Nanobody mutations against a Deinococcus CopG family transcriptional regulator

The target, a CopG family transcriptional regulator from Deinococcus (possibly one domain of it): MTQVKFGRHLHEKPPFEINDLTFSGLPLSLAEERRLATSGEGETEADLMNAVLDALAEVLNARAQGRHVDAGWLTENLAPADVEGILDYLRTGTAS

The starting nanobody, numbered sequentially rather than by an antibody scheme: QVQLQESGGGLVQPGGSLRLSCAASGSIGSLKIPGWYRQTPGNQRELVATIDFLDITKYADSLKGRFTISRENAENTVYLQMNSLKPEDTAIYYCKYSMMNDDWDFDPYWGQGTQVTVSS

This is the structural model for those sequences.
Amino acid sequence: MTQVKFGRHLHEKPPFEINDLTFSGLPLSLAEERRLATSGEGETEADLMNAVLDALAEVLNARAQGRHVDAGWLTENLAPADVEGILDYLRTGTAS
Amino acid sequence: QVQLQESGGGLVQPGGSLRLSCAASGSIGSLKIPGWYRQTPGNQRELVATIDFLDITKYADSLKGRFTISRENAENTVYLQMNSLKPEDTAIYYCKYSMMNDDWDFDPYWGQGTQVTVSS
Repeated sequence: MTQVKFGRHLHEKPPFEINDLTFSGLPLSLAEERRLATSGEGETEADLMNAVLDALAEVLNARAQGRHVDAGWLTENLAPADVEGILDYLRTGTAS
Repeated sequence: QVQLQESGGGLVQPGGSLRLSCAASGSIGSLKIPGWYRQTPGNQRELVATIDFLDITKYADSLKGRFTISRENAENTVYLQMNSLKPEDTAIYYCKYSMMNDDWDFDPYWGQGTQVTVSS
């Protein structure tokens, strides 16, 4: 018997890697979207990026299949363009 | 190598409206914070509005409610809708893009400015 199902997990995308670490492709939750959207309120441009990297680390760690990461690791292991690419991957499911 | 093309300035009566546009072209980075600043003679440029890569907007406190920043990502264009214009809004309005470089710092890029004059 066929059932109609809903849930964020039904839209999970393939896992992805940052260097030697693997993360699940679970789409962003509404709570995660809010965390990202509020991360830089009231901040300077420099503080905005640091706040965004902290929020991204939380998002990635919720998907980590190995050890956890932090903002420092992200600046050493991502190019700046990768920040937007990871977020787009987790929001839309279409990679460009 | 970023080029900014501003448009939409001009002369308007008090209470009127204008919409400024800034189209960015060239080597546009992925992490950017476009915005608008304005300057009157003898003063430093002051913030009008920014919209960052998370769609968070900031406004100068005195302008909130009258001015609205928005953007169109497909064309790398940022807009400033200015309503209920007052003579004190008379200034040169500058488009700015702050763009992330490979060292995780923002580099500023400025347009040439467009004059907005509010008078009877």

All structures and binding effects described here, however plausible, are predictions and not measurements.

1. Carrying N101S and F106L, the binder is predicted to bind far less well than the starting sequence, our working design. In its CDR3, N101 only grazes target P80, while F106 lies against target E45. Leucine gives up that flat ring, which may matter, but the candidate has no reliable pose to check.

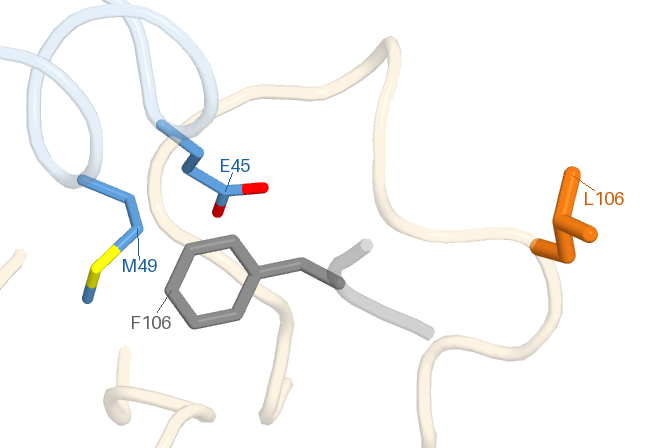
F106L beside target E45 and M49, laid onto the earlier pose, with the old side chain gray, the new one orange and target residues blue. The close-ups each come from a single predicted structure, whose polar contacts are dashed; only those that persist from model to model count as bonds in the text.

2. Judged against the working design, G29D, L54F, I56K and W104Y together sharply diminish predicted binding, and the pose becomes uncertain. Binder G29 has no stable contact, while CDR2's L54 and I56 meet target V52 and A37. The main suspect is binder W104, which nestles among target M49, L53, T75, L78, A79, P80 and V83 and hydrogen-bonds to the T75 backbone. Tyrosine is unlikely to reproduce both the fit and the bond.

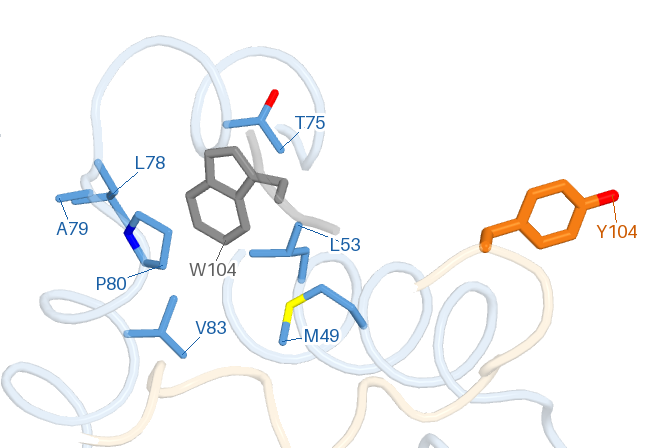
W104Y laid onto the earlier pose, among target M49, L53, T75, P80 and V83.

3. With D52F and W104F, the computed verdict is worse binding, with no trustworthy pose. Binder D52 sits against target L48, so a greasy replacement looks reasonable, though a ring may crowd it. Phenylalanine at 104 is smaller than tryptophan and has no ring NH to offer the target backbone.

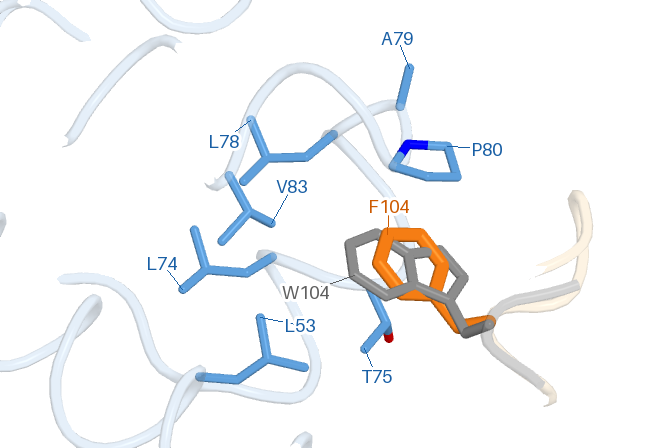
W104F with target L53, T75, L78, P80 and V83.

4. The thing to know about N101L and W104Y is that they greatly weaken the modelled interaction. No convincing pose shows whether leucine improves on the asparagine's marginal contact with target P80. Tyrosine at 104 fares badly with different companions, which strengthens the suspicion that this hydrophobic patch needs the indole.

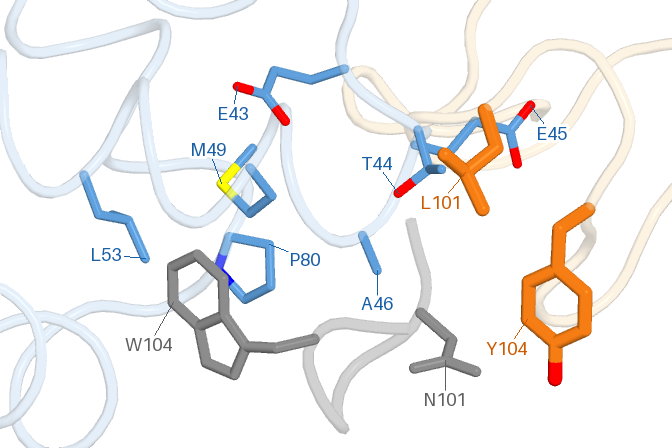
W104Y and N101L laid onto the earlier pose, near target E45, M49, L53 and P80.

5. In silico, D52W and W104V should lower affinity considerably, and the binder's placement is unresolved. A bulky ring replaces the small aspartate beside target L48, while valine probably leaves much of the tryptophan's site empty and cannot make its side-chain hydrogen bond.

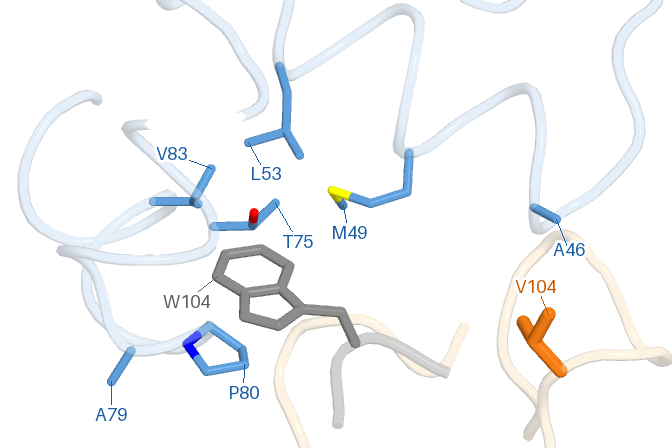
W104V laid onto the earlier pose, facing target M49, L53, T75 and V83.

6. The pairing of K32T and I56V is predicted to be favorable. CDR1 position 32 has no persistent target contact as either residue, and valine at 56 keeps isoleucine's contact with target A37. Nearby, binder L31 picks up target M49, while binder S30 loses target E84. A subtle reseating of CDR1 is possible, but the contacts do not clearly explain the gain. Both mutations enter the working design.

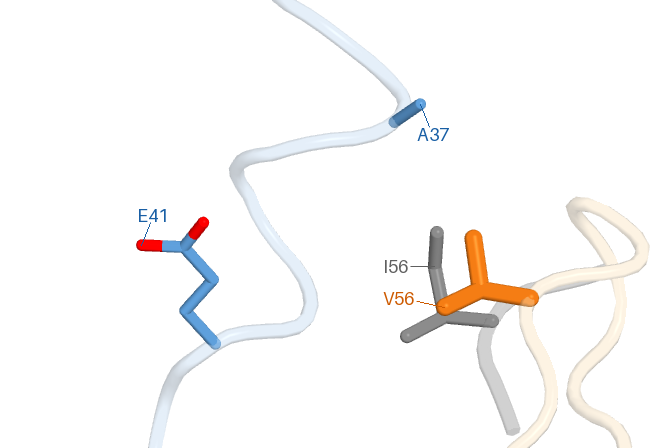
I56V beside target A37 and E41.

7. Carrying S30G and F53H, the binder is impaired in predicted binding relative to the new working design, and its pose shifts. Glycine gives up the serine's contact with target A81. Binder F53 lay on target L48, M49 and V52; histidine instead meets target E84 and hydrogen-bonds to D88, with its backbone bonding to target R91. Binder L31 loses target M49, P80 and V83. The new polar bonds, and fresh contacts from binder L47 and L54, apparently do not repay the lost hydrophobic packing.

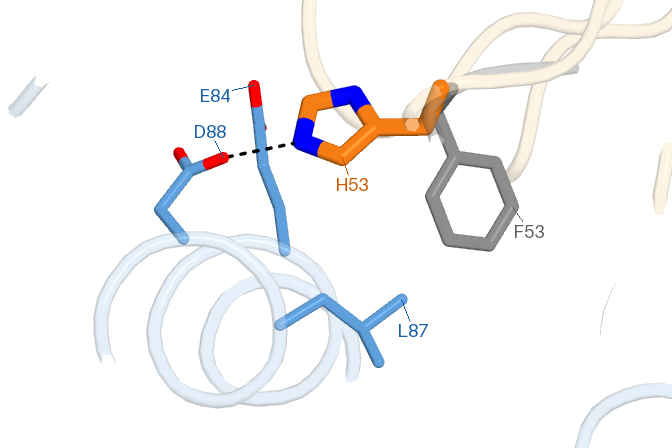
F53H near target E84, L87 and D88, with the old binder laid onto the new pose.

8. Set against the working design, F53S and F106Y confer diminished binding in the model. Serine abandons target L48, M49 and V52 and merely brushes E84. Tyrosine at 106 keeps target E45 and adds M49, and binder L54 gains target L36. Losing the ring at 53 is therefore the likelier cause.

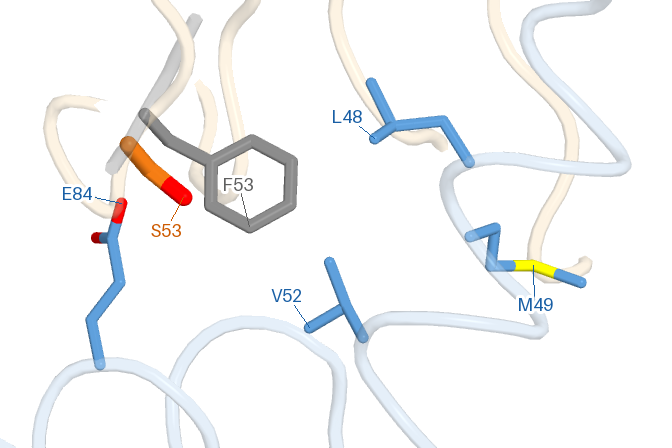
F53S with target L48, M49, V52 and E84.

9. For L31I, K58S, N101F and F106N, the predicted verdict is much worse binding, without a dependable pose. Binder L31 fits against target M49, P80, V83 and E84, where isoleucine's earlier branch may sit poorly. Serine probably cannot reach the backbone of target G40 and G42 as binder K58 does. The candidate also adds bulk by target P80 and removes the ring over target E45, so blame cannot be assigned.

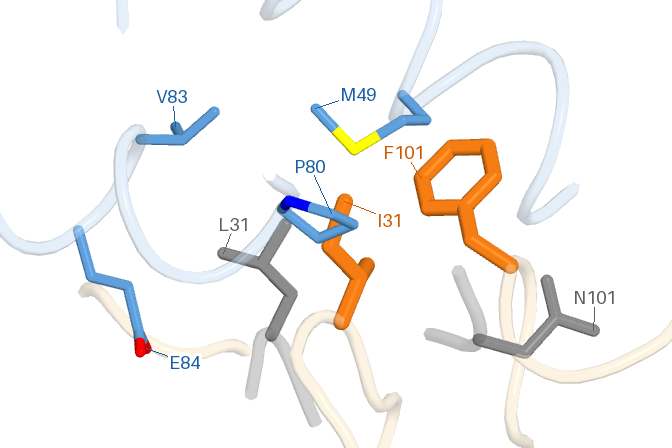
L31I and N101F laid onto the earlier pose, near target M49, P80, V83 and E84.

10. Together, S30H, L31Y, D52Q and F106G markedly weaken the computed interaction, leaving no credible pose. Larger rings may crowd CDR1 against target A81, P80 and V83. Glutamine lengthens the side chain beside target L48, and glycine leaves nothing to cover target E45.

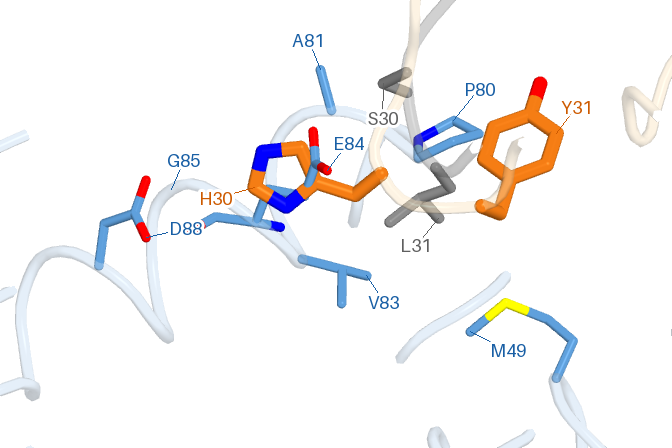
L31Y and S30H laid onto the earlier pose, by target M49, P80, A81, V83 and E84.

11. In silico, W104F and F106H should lower affinity steeply, and the pose is again doubtful. Both positions remain aromatic, but 104 loses its donor to the target T75 backbone, and the ring over target E45 becomes smaller and more polar. Aromaticity alone seems insufficient.

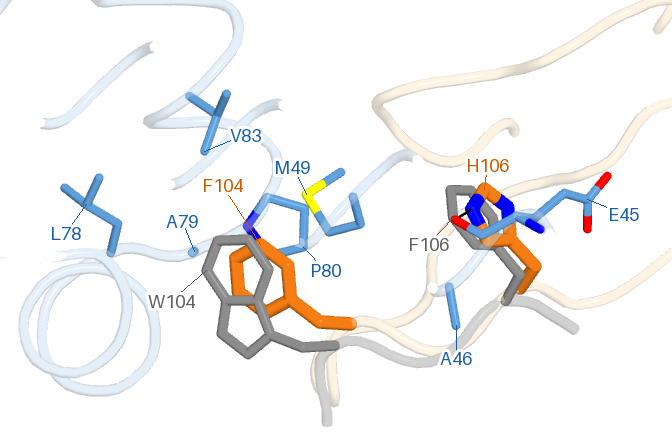
W104F and F106H with target E45, M49, L78, P80 and V83.

12. The combination of F53H and F106L is computed to be strongly unfavorable, with no settled pose. It removes the binder's phenyl rings from the target's L48, M49 and V52 patch and from target E45. Each mutation has already appeared in a poorer candidate, though neither alone.

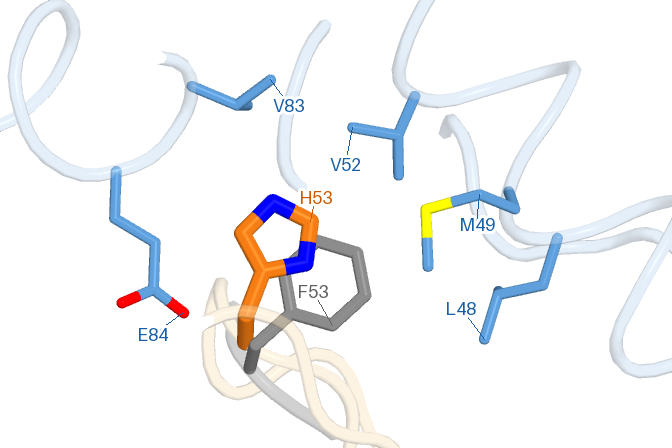
F53H near target L48, M49, V52 and E84.

13. With L31R and F53L, the binder is predicted to fall far below the working design and cannot be placed reliably. Arginine might pair with target E84, but it brings charge to the leucine's nonpolar seat on target M49, P80 and V83. Leucine at 53 stays hydrophobic but may cover target L48 and V52 less well than a ring.

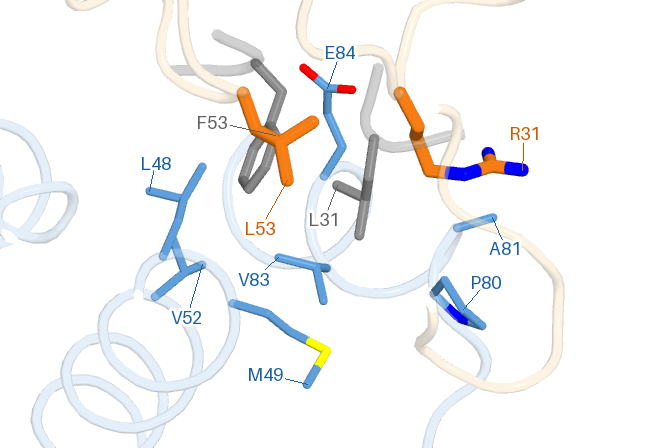
L31R and F53L with target L48, M49, V52, P80, V83 and E84.

14. Judged against the working design, D52N, S98A, D102E and F106Y improve predicted binding. Asparagine keeps target L48 and adds a hydrogen bond to the target G40 backbone, plausibly because its amide can donate where aspartate cannot. Alanine gives up the serine's bond to target E45, tyrosine stays against E45, and position 102 still only skims target P80. Binder V56 gains target G40 and E41, while binder F53 loses target L48. No mutation can be credited alone, and all four are carried forward.

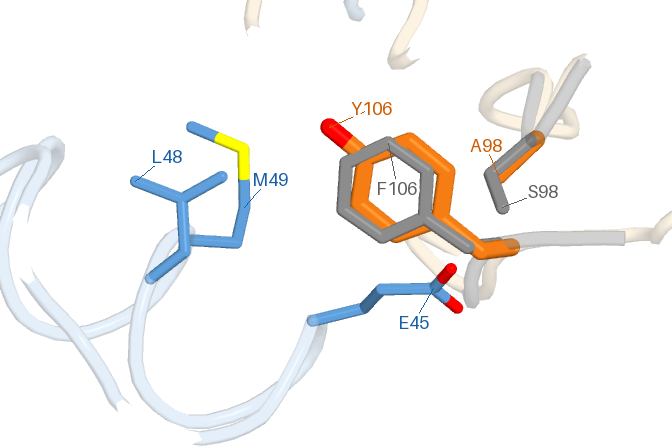
F106Y and S98A with target E45, L48 and M49.

15. With S30Y, L31M, L54W and Y106L, the modelled verdict is far worse binding. Tryptophan turns a glancing contact into packing on target L36, A37, V52 and L87, plus a hydrogen bond to S39, and leucine at 106 still meets target E45. But tyrosine at 30 trades packing and a backbone bond at target A81 for contact with E84, and methionine at 31 keeps target P80 and V83 while losing M49 and E84. Binder I33 also loses target E45, binder N52 its bond to target G40, and binder F53 target M49. One enlarged contact seemingly cannot offset such scattered losses.

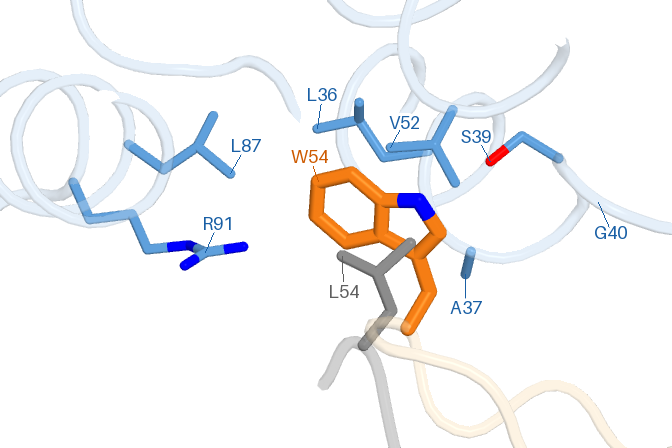
L54W among target L36, A37, S39, V52 and L87.

16. The thing to know about P34M and M99E is that they strengthen the predicted interaction. Neither position, in CDR1 and CDR3 respectively, holds a steady target contact before or after. Binder S30 gains target P80 but loses its bond to the A81 backbone, and binder F53 loses target M49. These changes do not explain the gain, which might come from loop conformation. Both mutations join the working design.

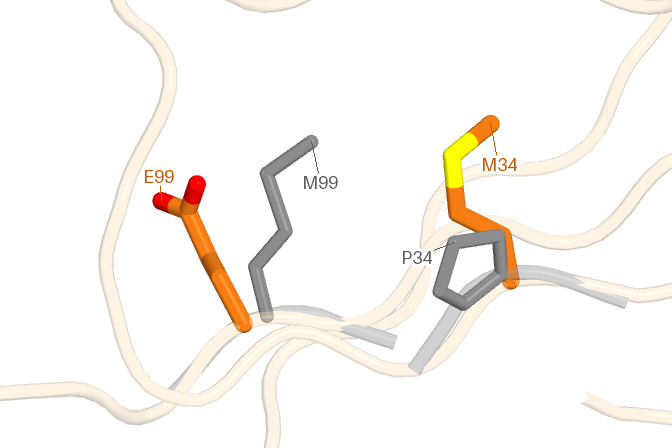
P34M and M99E, with no target residue close enough to be drawn.

17. In silico, I33R and N101V should lower affinity substantially. Binder I33 rests on target E45 and L48, but arginine, despite the inviting negative charge, only grazes these and target G42. Valine at 101 remains as peripheral to target P80 as asparagine was, and binder K58 loses its bond to the target E43 backbone. Lost packing at 33 is the more likely cause.

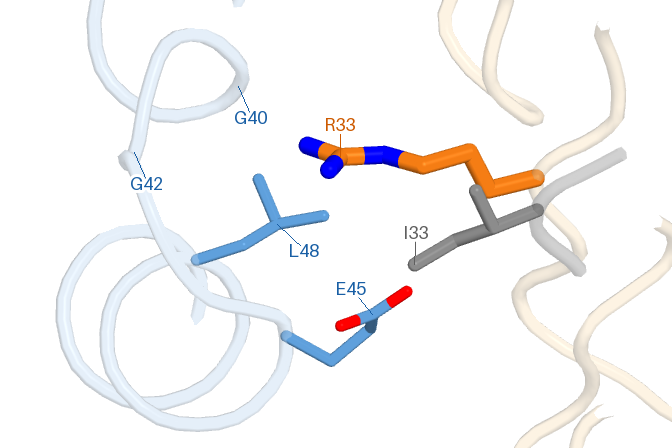
I33R near target G40, G42, E45 and L48.

The best design overall is candidate 16, carrying K32T, P34M, D52N, I56V, S98A, M99E, D102E and F106Y. It is predicted to bind far better than the start, with moderate confidence in its interface.

Its sequence: QVQLQESGGGLVQPGGSLRLSCAASGSIGSLTIMGWYRQTPGNQRELVATINFLDVTKYADSLKGRFTISRENAENTVYLQMNSLKPEDTAIYYCKYAEMNEDWDYDPYWGQGTQVTVSS

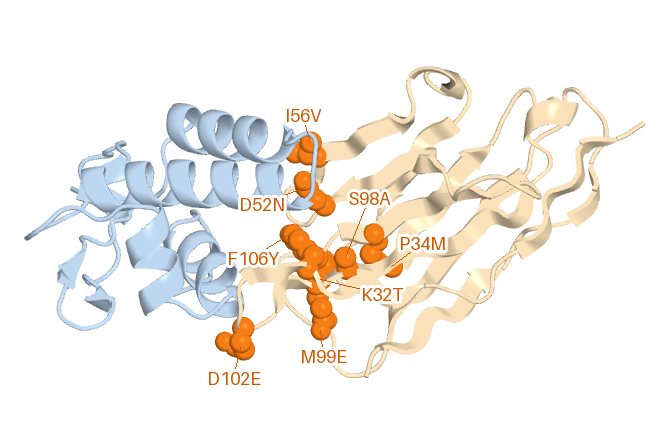
The final complex, with the target pale blue, the binder pale orange and side chains that differ from the start as orange spheres.

For this target, the predictions favor a hydrophobic core on a largely helical face, although no mutation was tested alone. Binder 104 wants tryptophan, covering target L53, T75, L78, A79, P80 and V83 and bonding to the T75 backbone. Binder L31 and M100 supply nonpolar chains over target M49 and P80, with a small serine at 30 beside target P80 and A81. Binder 53 favors phenylalanine against target V52, and 33 favors isoleucine against target E45 and L48. At 106, phenylalanine or tyrosine suits target E45, which in the final model also forms a salt bridge with binder K96.

Along the target's G40 to E43 stretch, the models favor compact N52 and V56 on the binder, with N52 and K58 donating hydrogen bonds to the target backbone. They disfavor candidates that shrink the aromatics at 53, 104 or 106, add bulk at 30 or 52, or put arginine at 31 or 33 despite the nearby target glutamates. The predicted gains come from conservative changes at the interface and mutations just outside it, with the core residues kept.